The target was a zinc finger DksA/TraR C4-type domain-containing protein from Gammaproteobacteria.

Target sequence: MPAEAELTSAEIKELFDLLLSKREMLESQLSESRDALKPVALDQTLQGRVSRMDAIQQQGVAVSAHKHTSTTLQKVASALKRFETQEFGYCRKCEEPIGYGRLKAQPESALCLSCQSSLDNQ

Starting nanobody, numbered sequentially along its chain: EVQLVESGGGLVQPGGSLTLSCAASGFTFSRFTMAWYRQAPGKKRELVAYIFANGIQLYMKSVKGRFTISRDNAKNSVYLQMNSLRAEDTAVYYCAAGSRRDPEEYWGQGTLVTVSS

Modelled complex:
């Protein structure tokens, strides 16, 4: 029956700074990836079918990475907003503490492990 | 009726200091997170600092070490001490309040700070 502990003042400050750093990193990654998202110019020359297919495949990977980074940034922004109301650190579904360990690994988490597992099985 | 009234803005030279004040009424001040936000011309409103009901202070990187947020629950007031001011600190500064149990965010009307050399 171990309930997760509430975050200490030091842990709240640490995780706030971690979220800020993660936001900066993700924003930089999105800025860098915008050039990689330029439409693949279909090679109208005889540069070879294999070379064109490789370029299309690489663009698909870049688009997927950009979407993942954008989604994670949205979660980071939502987590930062929860500080406005002192809601950070509590599960959005059950309102119990999420716990320092989970938040250290993934500070943008909005649900505790239990509630996240329940949501994933639906 | 909730009111947040900012004061203390003005013109200051780079390297100077200013203290902003925000007087609050119409809610249980001691239960709310108080914040300062700012909006420079042509830019989005951005967070400057939070102070929790329990006194925890959180700062954006751009102001950490230069600005200090504080609160006085007896006076229902929050303050922002701004030191080592720079031109990029020029903005309208807004006081805001939020609480876990109240879904509404409350905002003041803003006070202008101009840092000009």
């Amino acid at each position: 029956m171990p309930a997760e502990a509430e975050l200490t003042s030091a842990e709240i400050k640490e995780l706030f700074d971690l979220l800020l750093s993660k936001r900066e990193m993700l924003e930089s990654q999105l800025s860098e990836s915008r050039d990689a998202l330029k439409p693949v110019a279909l090679d109208q020359t005889l540069q070879g079918r294999v070379s064109r297919m490789d370029a299309i495949q690489q663009q698909g990977v870049a688009v997927s990475a950009h979407k993942h980074t954008s989604t994670t940034l949205q979660k980071v922004a939502s987590a930062l907003k929860r500080f406005e109301t002192q809601e950070f650190g509590y599960c959005r579904k059950c309102e119990e503490p999420i716990g320092y360990g989970r938040l250290k690994a993934q500070p943008e988490s909005a649900l505790c492990l239990s509630c996240q597992s329940s949501l994933d099985n639906q | 009726e909730v009111q947040l009234v900012e004061s203390g803005g003005g013109l200051v030279q780079p390297g100077g200091s200013l203290t902003l004040s925000c007087a609050a009424s119409g809610f249980t001040f001691s239960r709310f997170t108080m914040a300062w936000y700012r909006q420079a011309p042509g830019k989005k409103r951005e967070l400057v600092a939070y102070i929790f009901a329990n006194g925890i202070q959180l700062y954006m990187k751009s102001v950490k070490g230069r600005f200090t947020i504080s609160r006085d629950n007896a006076k229902n007031s929050v303050y922002l001490q701004m030191n080592s001011l720079r031109a990029e600190d020029t903005a309208v500064y807004y006081c805001a309040a939020g609480s876990r149990r109240d879904p509404e965010e409350y905002w003041g009307q803003g006070t202008l700070v101009t840092v000009s050399s």

Every structure and outcome here was computed from models of the complex, and none was measured.

## Trial 1: Across the CDRs

We begin with three binder edits, T33->H, A53->S and R100->H, which sent computed binding far down. T33 and the backbone of A53 had hydrogen-bonded to target Q86, while R100 had rested against target E87 and Y90. The variant could not be placed reliably, and we cannot single out a culprit.

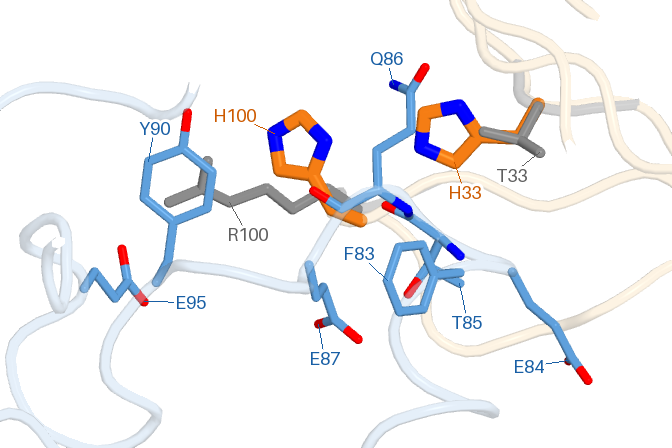
R100->H and T33->H overlaid on the earlier pose near target E84, Q86, E87 and Y90, with old side chains gray, new ones orange and target residues blue. Dashes in these pictures mark polar contacts in a single prediction; the text goes by what most predictions agree on, which may be fewer bonds.

## Trial 2: Position 56

With I56->S in CDR2, computed binding dropped sharply. The isoleucine had lain against target S9 and K13, and with serine no dependable pose emerged. Presumably a small polar group could not cover that stretch of helix as a larger hydrocarbon did.

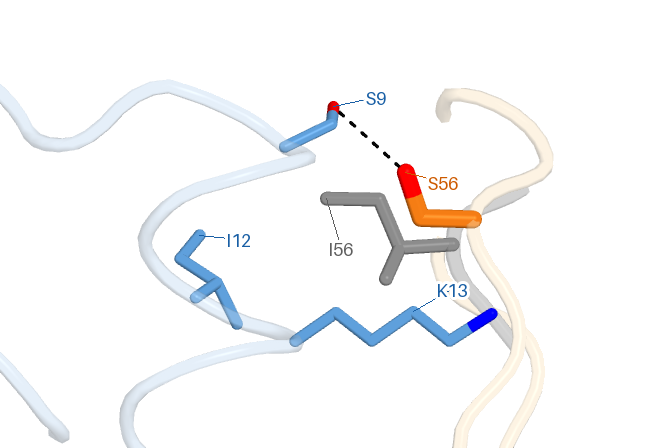
I56->S beside target S9, I12 and K13.

## Trial 3: Position 57

Next door, Q57->E left computed binding about the same. Both side chains only grazed target K13. You might expect an acid to benefit from a nearby lysine, but no salt bridge appeared.

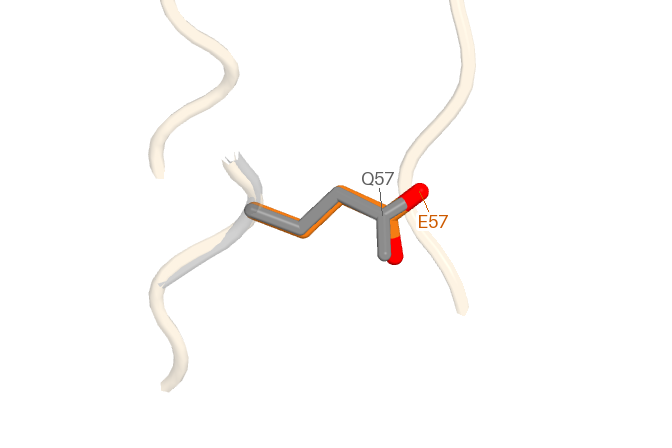
Q57->E, with no target residue near enough to draw.

## Trial 4: Position 100

R100->I in CDR3 lowered computed binding. Arginine had reached both target E87 and Y90, whereas isoleucine met only E87. A long, positive side chain probably suited this acidic neighborhood better than a shorter, branched one.

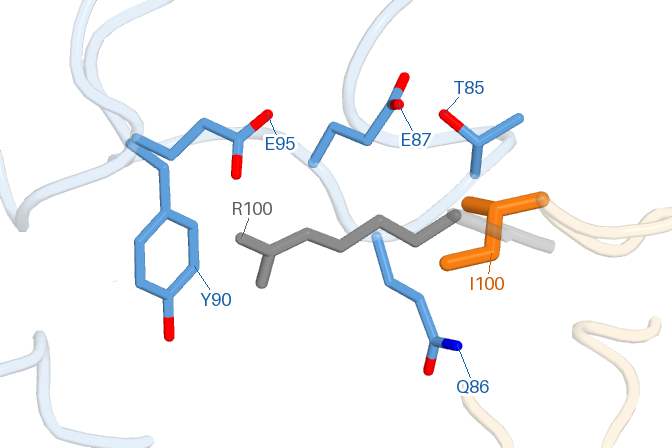
R100->I with target E87, Y90 and E95.

## Trial 5: CDR1 and CDR2

Combining R31->W, Y50->R and N54->R drove computed binding far down. Binder R31 and N54 had merely brushed target Q86, but Y50 had covered target F16, F83 and E84. Putting a charge against two phenylalanines was a plausible cause, though the pose was uncertain and no edit was isolated.

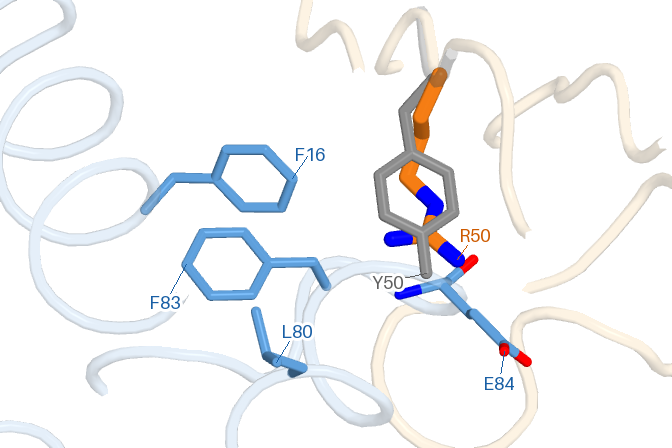
Y50->R overlaid on the earlier pose beside target F16, L80, F83 and E84.

## Trial 6: Position 54

After N54->Q in CDR2, computed binding held steady. The longer amide turned a glancing contact with target Q86 into a hydrogen bond, which perhaps only replaced one with water. The starting nanobody remained the running best.

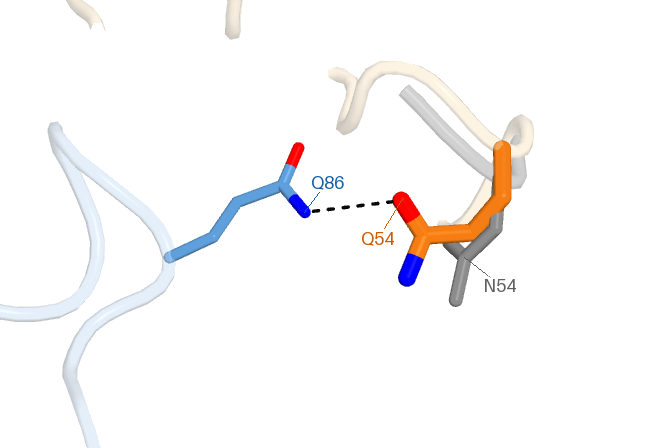
N54->Q next to target Q86.

## Trial 7: Position 52

F52->Y in CDR2 raised computed binding and became the running best. Both rings sat against target I12, F83 and Q86, so the contacts did not explain the gain. A hydroxyl may have suited this border between nonpolar side chains and a polar loop.

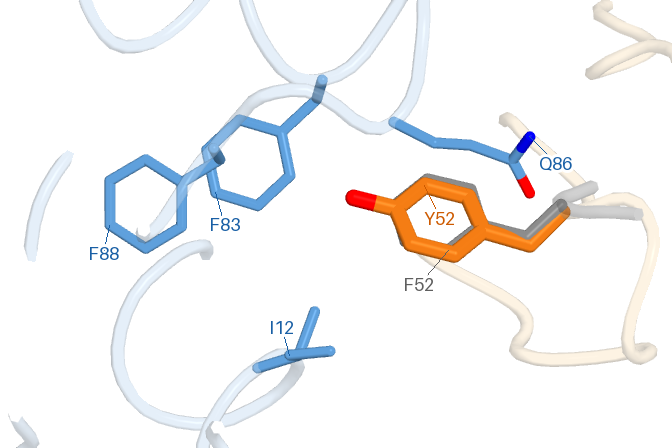
F52->Y among target I12, F83, Q86 and F88.

## Trial 8: Position 56

On that new background, I56->L made little difference to computed binding and was not kept. Leucine covered target S9, I12 and K13, just as isoleucine had. Set beside the serine result, this suggested that nonpolar bulk mattered more than branching.

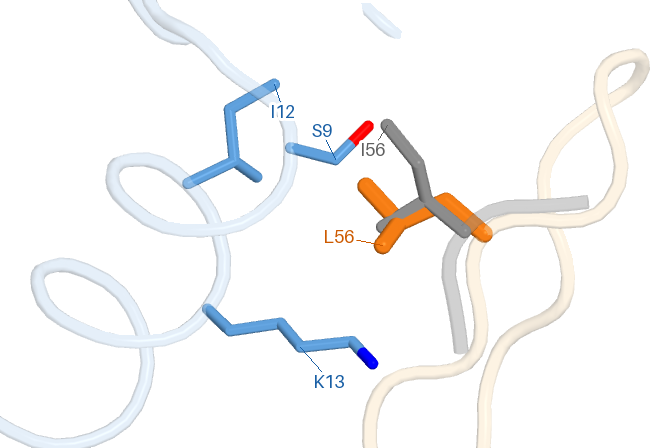
I56->L against target S9, I12 and K13.

## Trial 9: Position 52

Y52->R brought a steep fall in computed binding. Tyrosine had contacted target I12, F83 and Q86, but the arginine variant had no trustworthy placement. A flexible, charged chain was probably a poor substitute for a ring on this partly hydrophobic surface.

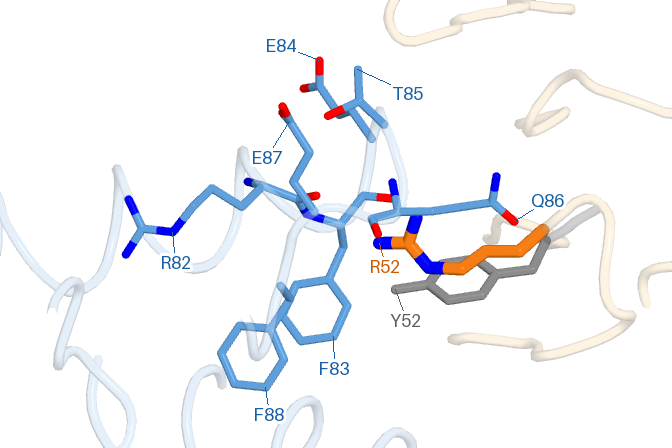
Y52->R overlaid on the earlier pose near target R82, F83 and Q86.

## Trial 10: Position 58

With L58->V in CDR2, computed binding went far down. Leucine had bridged target I12, K13, F16 and F83, and valine left the pose unresolved. Valine is also hydrophobic, but it is shorter and branches nearer the backbone, so it likely lacked the reach.

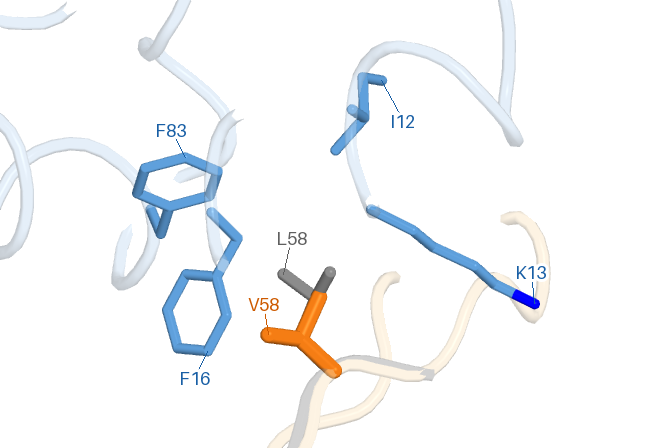
L58->V overlaid on the earlier pose among target I12, K13, F16 and F83.

## Trial 11: CDR2 and CDR3

Together, L58->H, Y59->F and E105->P cut computed binding severely. Binder L58 had occupied that same hydrophobic patch, Y59 had skirted it, and E105 had sat near the like charge of target E84. The valine result made losing leucine the leading suspect, but the complex was too uncertain to inspect.

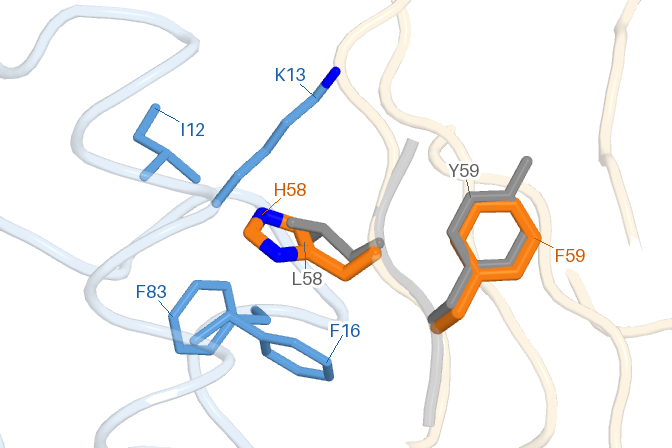
L58->H and Y59->F overlaid on the earlier pose by target I12, K13, F16 and F83.

## Trial 12: Position 59

Y59->D made computed binding plunge. Tyrosine had only skimmed target F16, D17 and L20, so its contacts hardly explained why a reliable pose vanished. Aspartate may have repelled target D17, or the ring may have supported the nanobody's own structure.

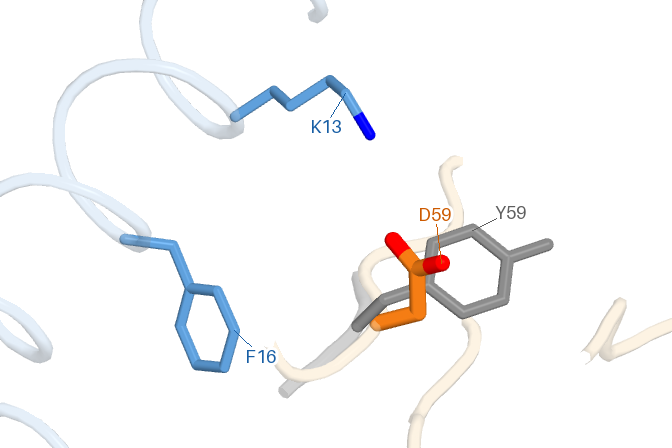
Y59->D near target K13 and F16.

## Trial 13: Position 33

T33->S in CDR1 left computed binding level and was set aside. Threonine had leaned on target E84 and Q86. Serine kept the Q86 contact and hydrogen-bonded to the E84 backbone, while binder L47 lost touch with target F16. These changes may have canceled out.

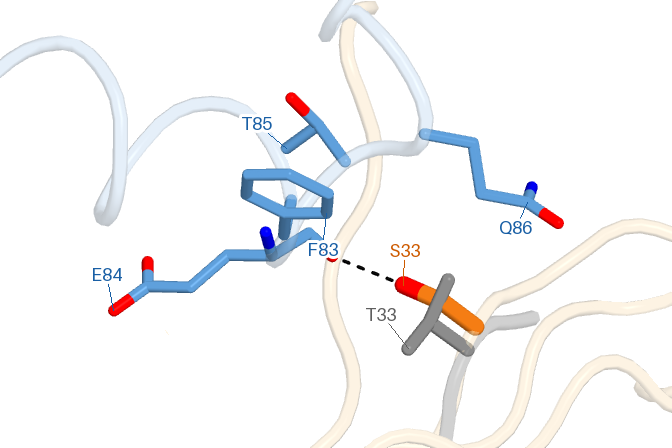
T33->S alongside target F83, E84, T85 and Q86.

## Trial 14: Position 98

With G98->S in CDR3, computed binding went up, and the edit joined Y52 in the running best. Glycine had scarcely met target E84, whereas serine nestled against it and formed a hydrogen bond. Hydroxyls pair well with glutamate, and this apparently outweighed two framework losses: binder Y37's hydrogen bond to E84 and binder L47's contact with target F16.

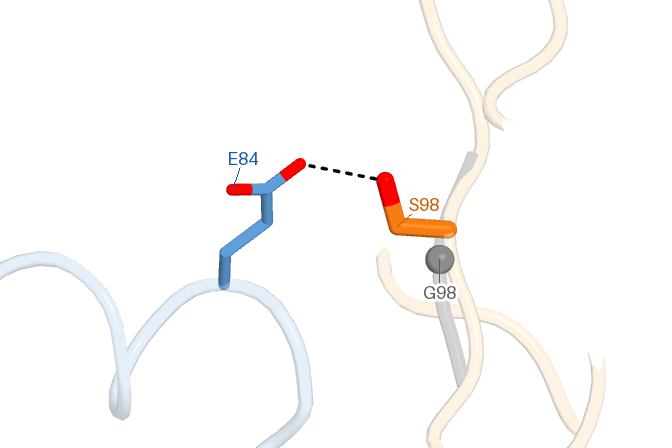
G98->S beside target E84.

## Trial 15: CDR2 and CDR3

A53->P, I56->L and E105->P together lifted computed binding, and all were carried forward. Proline 53 traded a backbone hydrogen bond to target Q86 for packing, L56 retained the contacts with target S9, I12 and K13, and proline 105 removed a negative charge near target E84. Binder Y52 also gained a hydrogen bond to the backbone of target F83 and lost contact with target I12.

The leucine edit had been neutral earlier, which pointed toward the prolines. Less repulsion or stiffer loops could have helped, but neither proline was tested alone.

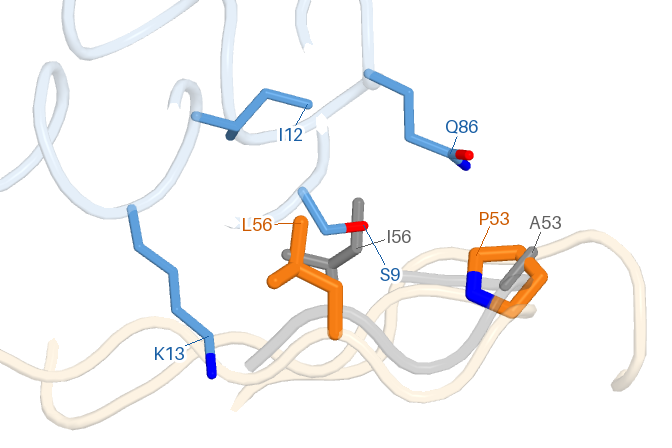
I56->L and A53->P with target S9, I12, K13 and Q86.

## Trial 16: Position 100

R100->K hardly moved computed binding and was not adopted. By now arginine formed a salt bridge with target E87, and lysine stayed against that residue without one. Given the isoleucine result, length and positive charge may have mattered more than that particular bridge.

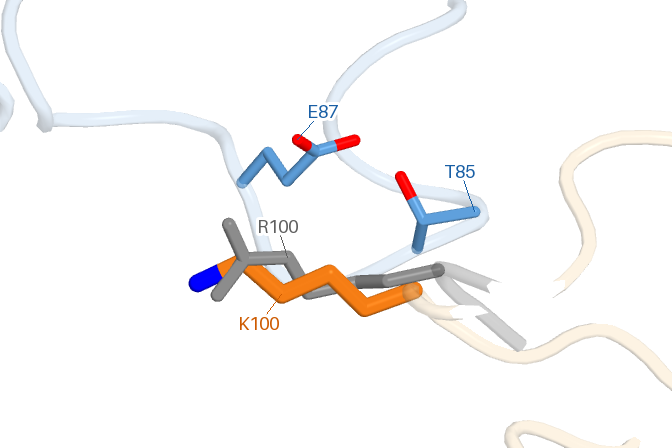
R100->K near target T85 and E87.

## Trial 17: CDR2 and CDR3

Under L56->H, S98->N and R100->Y, computed binding fell a long way. The edits replaced the leucine on target S9, I12 and K13, the hydroxyl bonded to target E84, and the charge paired with target E87. No convincing pose remained, and any of these losses could have contributed.

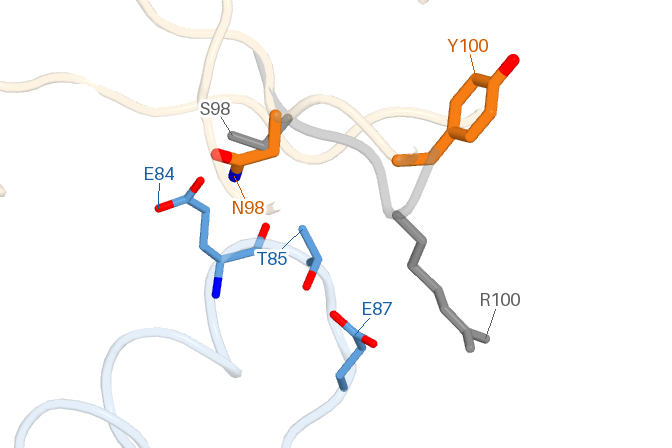
R100->Y and S98->N overlaid on the earlier pose near target E84, T85 and E87.

## Trial 18: CDR2 and CDR3

Y50->L, N54->S and P105->K took computed binding down. Leucine kept tyrosine's contacts with target F83 and E84 but missed F16, and serine lost a faint contact with target S9. Lysine made a salt bridge to target E84, yet binder T33 and S98 lost their hydrogen bonds to that residue. Elsewhere, binder R100 gained contact with target Y90, and binder K61 lost its packing against target S21. The new contacts apparently did not repay the combined losses.

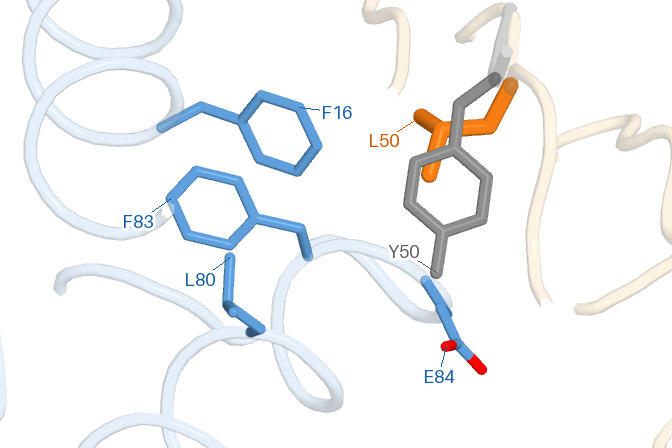
Y50->L facing target F16, L80, F83 and E84.

## Trial 19: Position 52

Y52->V reduced computed binding drastically. Tyrosine had rested on target F83 and Q86 and hydrogen-bonded to the F83 backbone, while the valine variant's position was unclear. Since phenylalanine had served without a hydroxyl, losing the broad ring was the likelier cause.

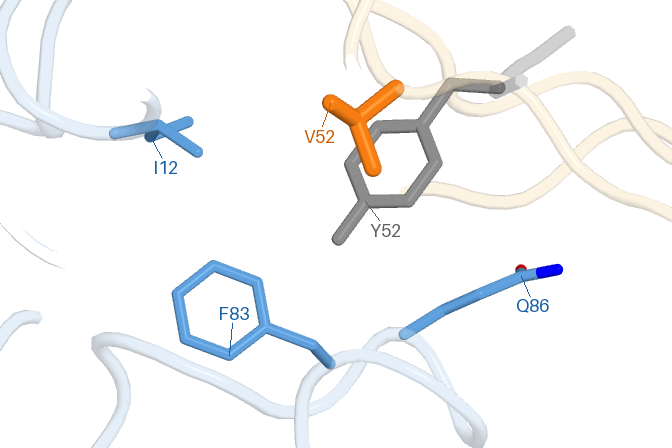
Y52->V beside target I12, F83 and Q86.

## What the predictions favored

The overall best came from trial 15 and carried F52->Y, A53->P, I56->L, G98->S and E105->P. Its computed binding was far above the start's, and its interface was predicted with confidence.

Final sequence: EVQLVESGGGLVQPGGSLTLSCAASGFTFSRFTMAWYRQAPGKKRELVAYIYPNGLQLYMKSVKGRFTISRDNAKNSVYLQMNSLRAEDTAVYYCAASSRRDPEPYWGQGTLVTVSS

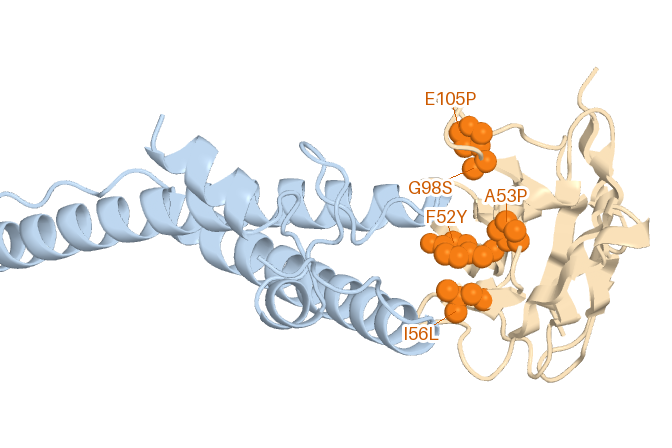
The whole final complex, with the target pale blue, the binder pale orange and side chains that differ from the start as orange spheres.

So what did this target want? On its helical patch around I12, F16 and F83, the predictions favored a closely fitted hydrophobic CDR2: an aromatic ring at 52, preferably tyrosine, leucine at 58, and leucine or isoleucine at 56. Tyrosine at 50 also looked worth keeping, although it was only replaced alongside other edits.

Around target E84, Q86 and E87, they favored polar partners: threonine or serine at binder position 33, serine at 98, and arginine or lysine at 100. Prolines at 53 and 105 were supported only as part of a group. In the binder's framework, M60 and K61 met target L20, K61 hydrogen-bonded to target S21, and K64 paired with target D17, though none was tested.

The predictions argued against shrinking binder residues 56 or 58, removing the ring at 52, and placing aspartate at 59 or isoleucine at 100. A new hydrogen bond or salt bridge did not by itself ensure higher computed binding.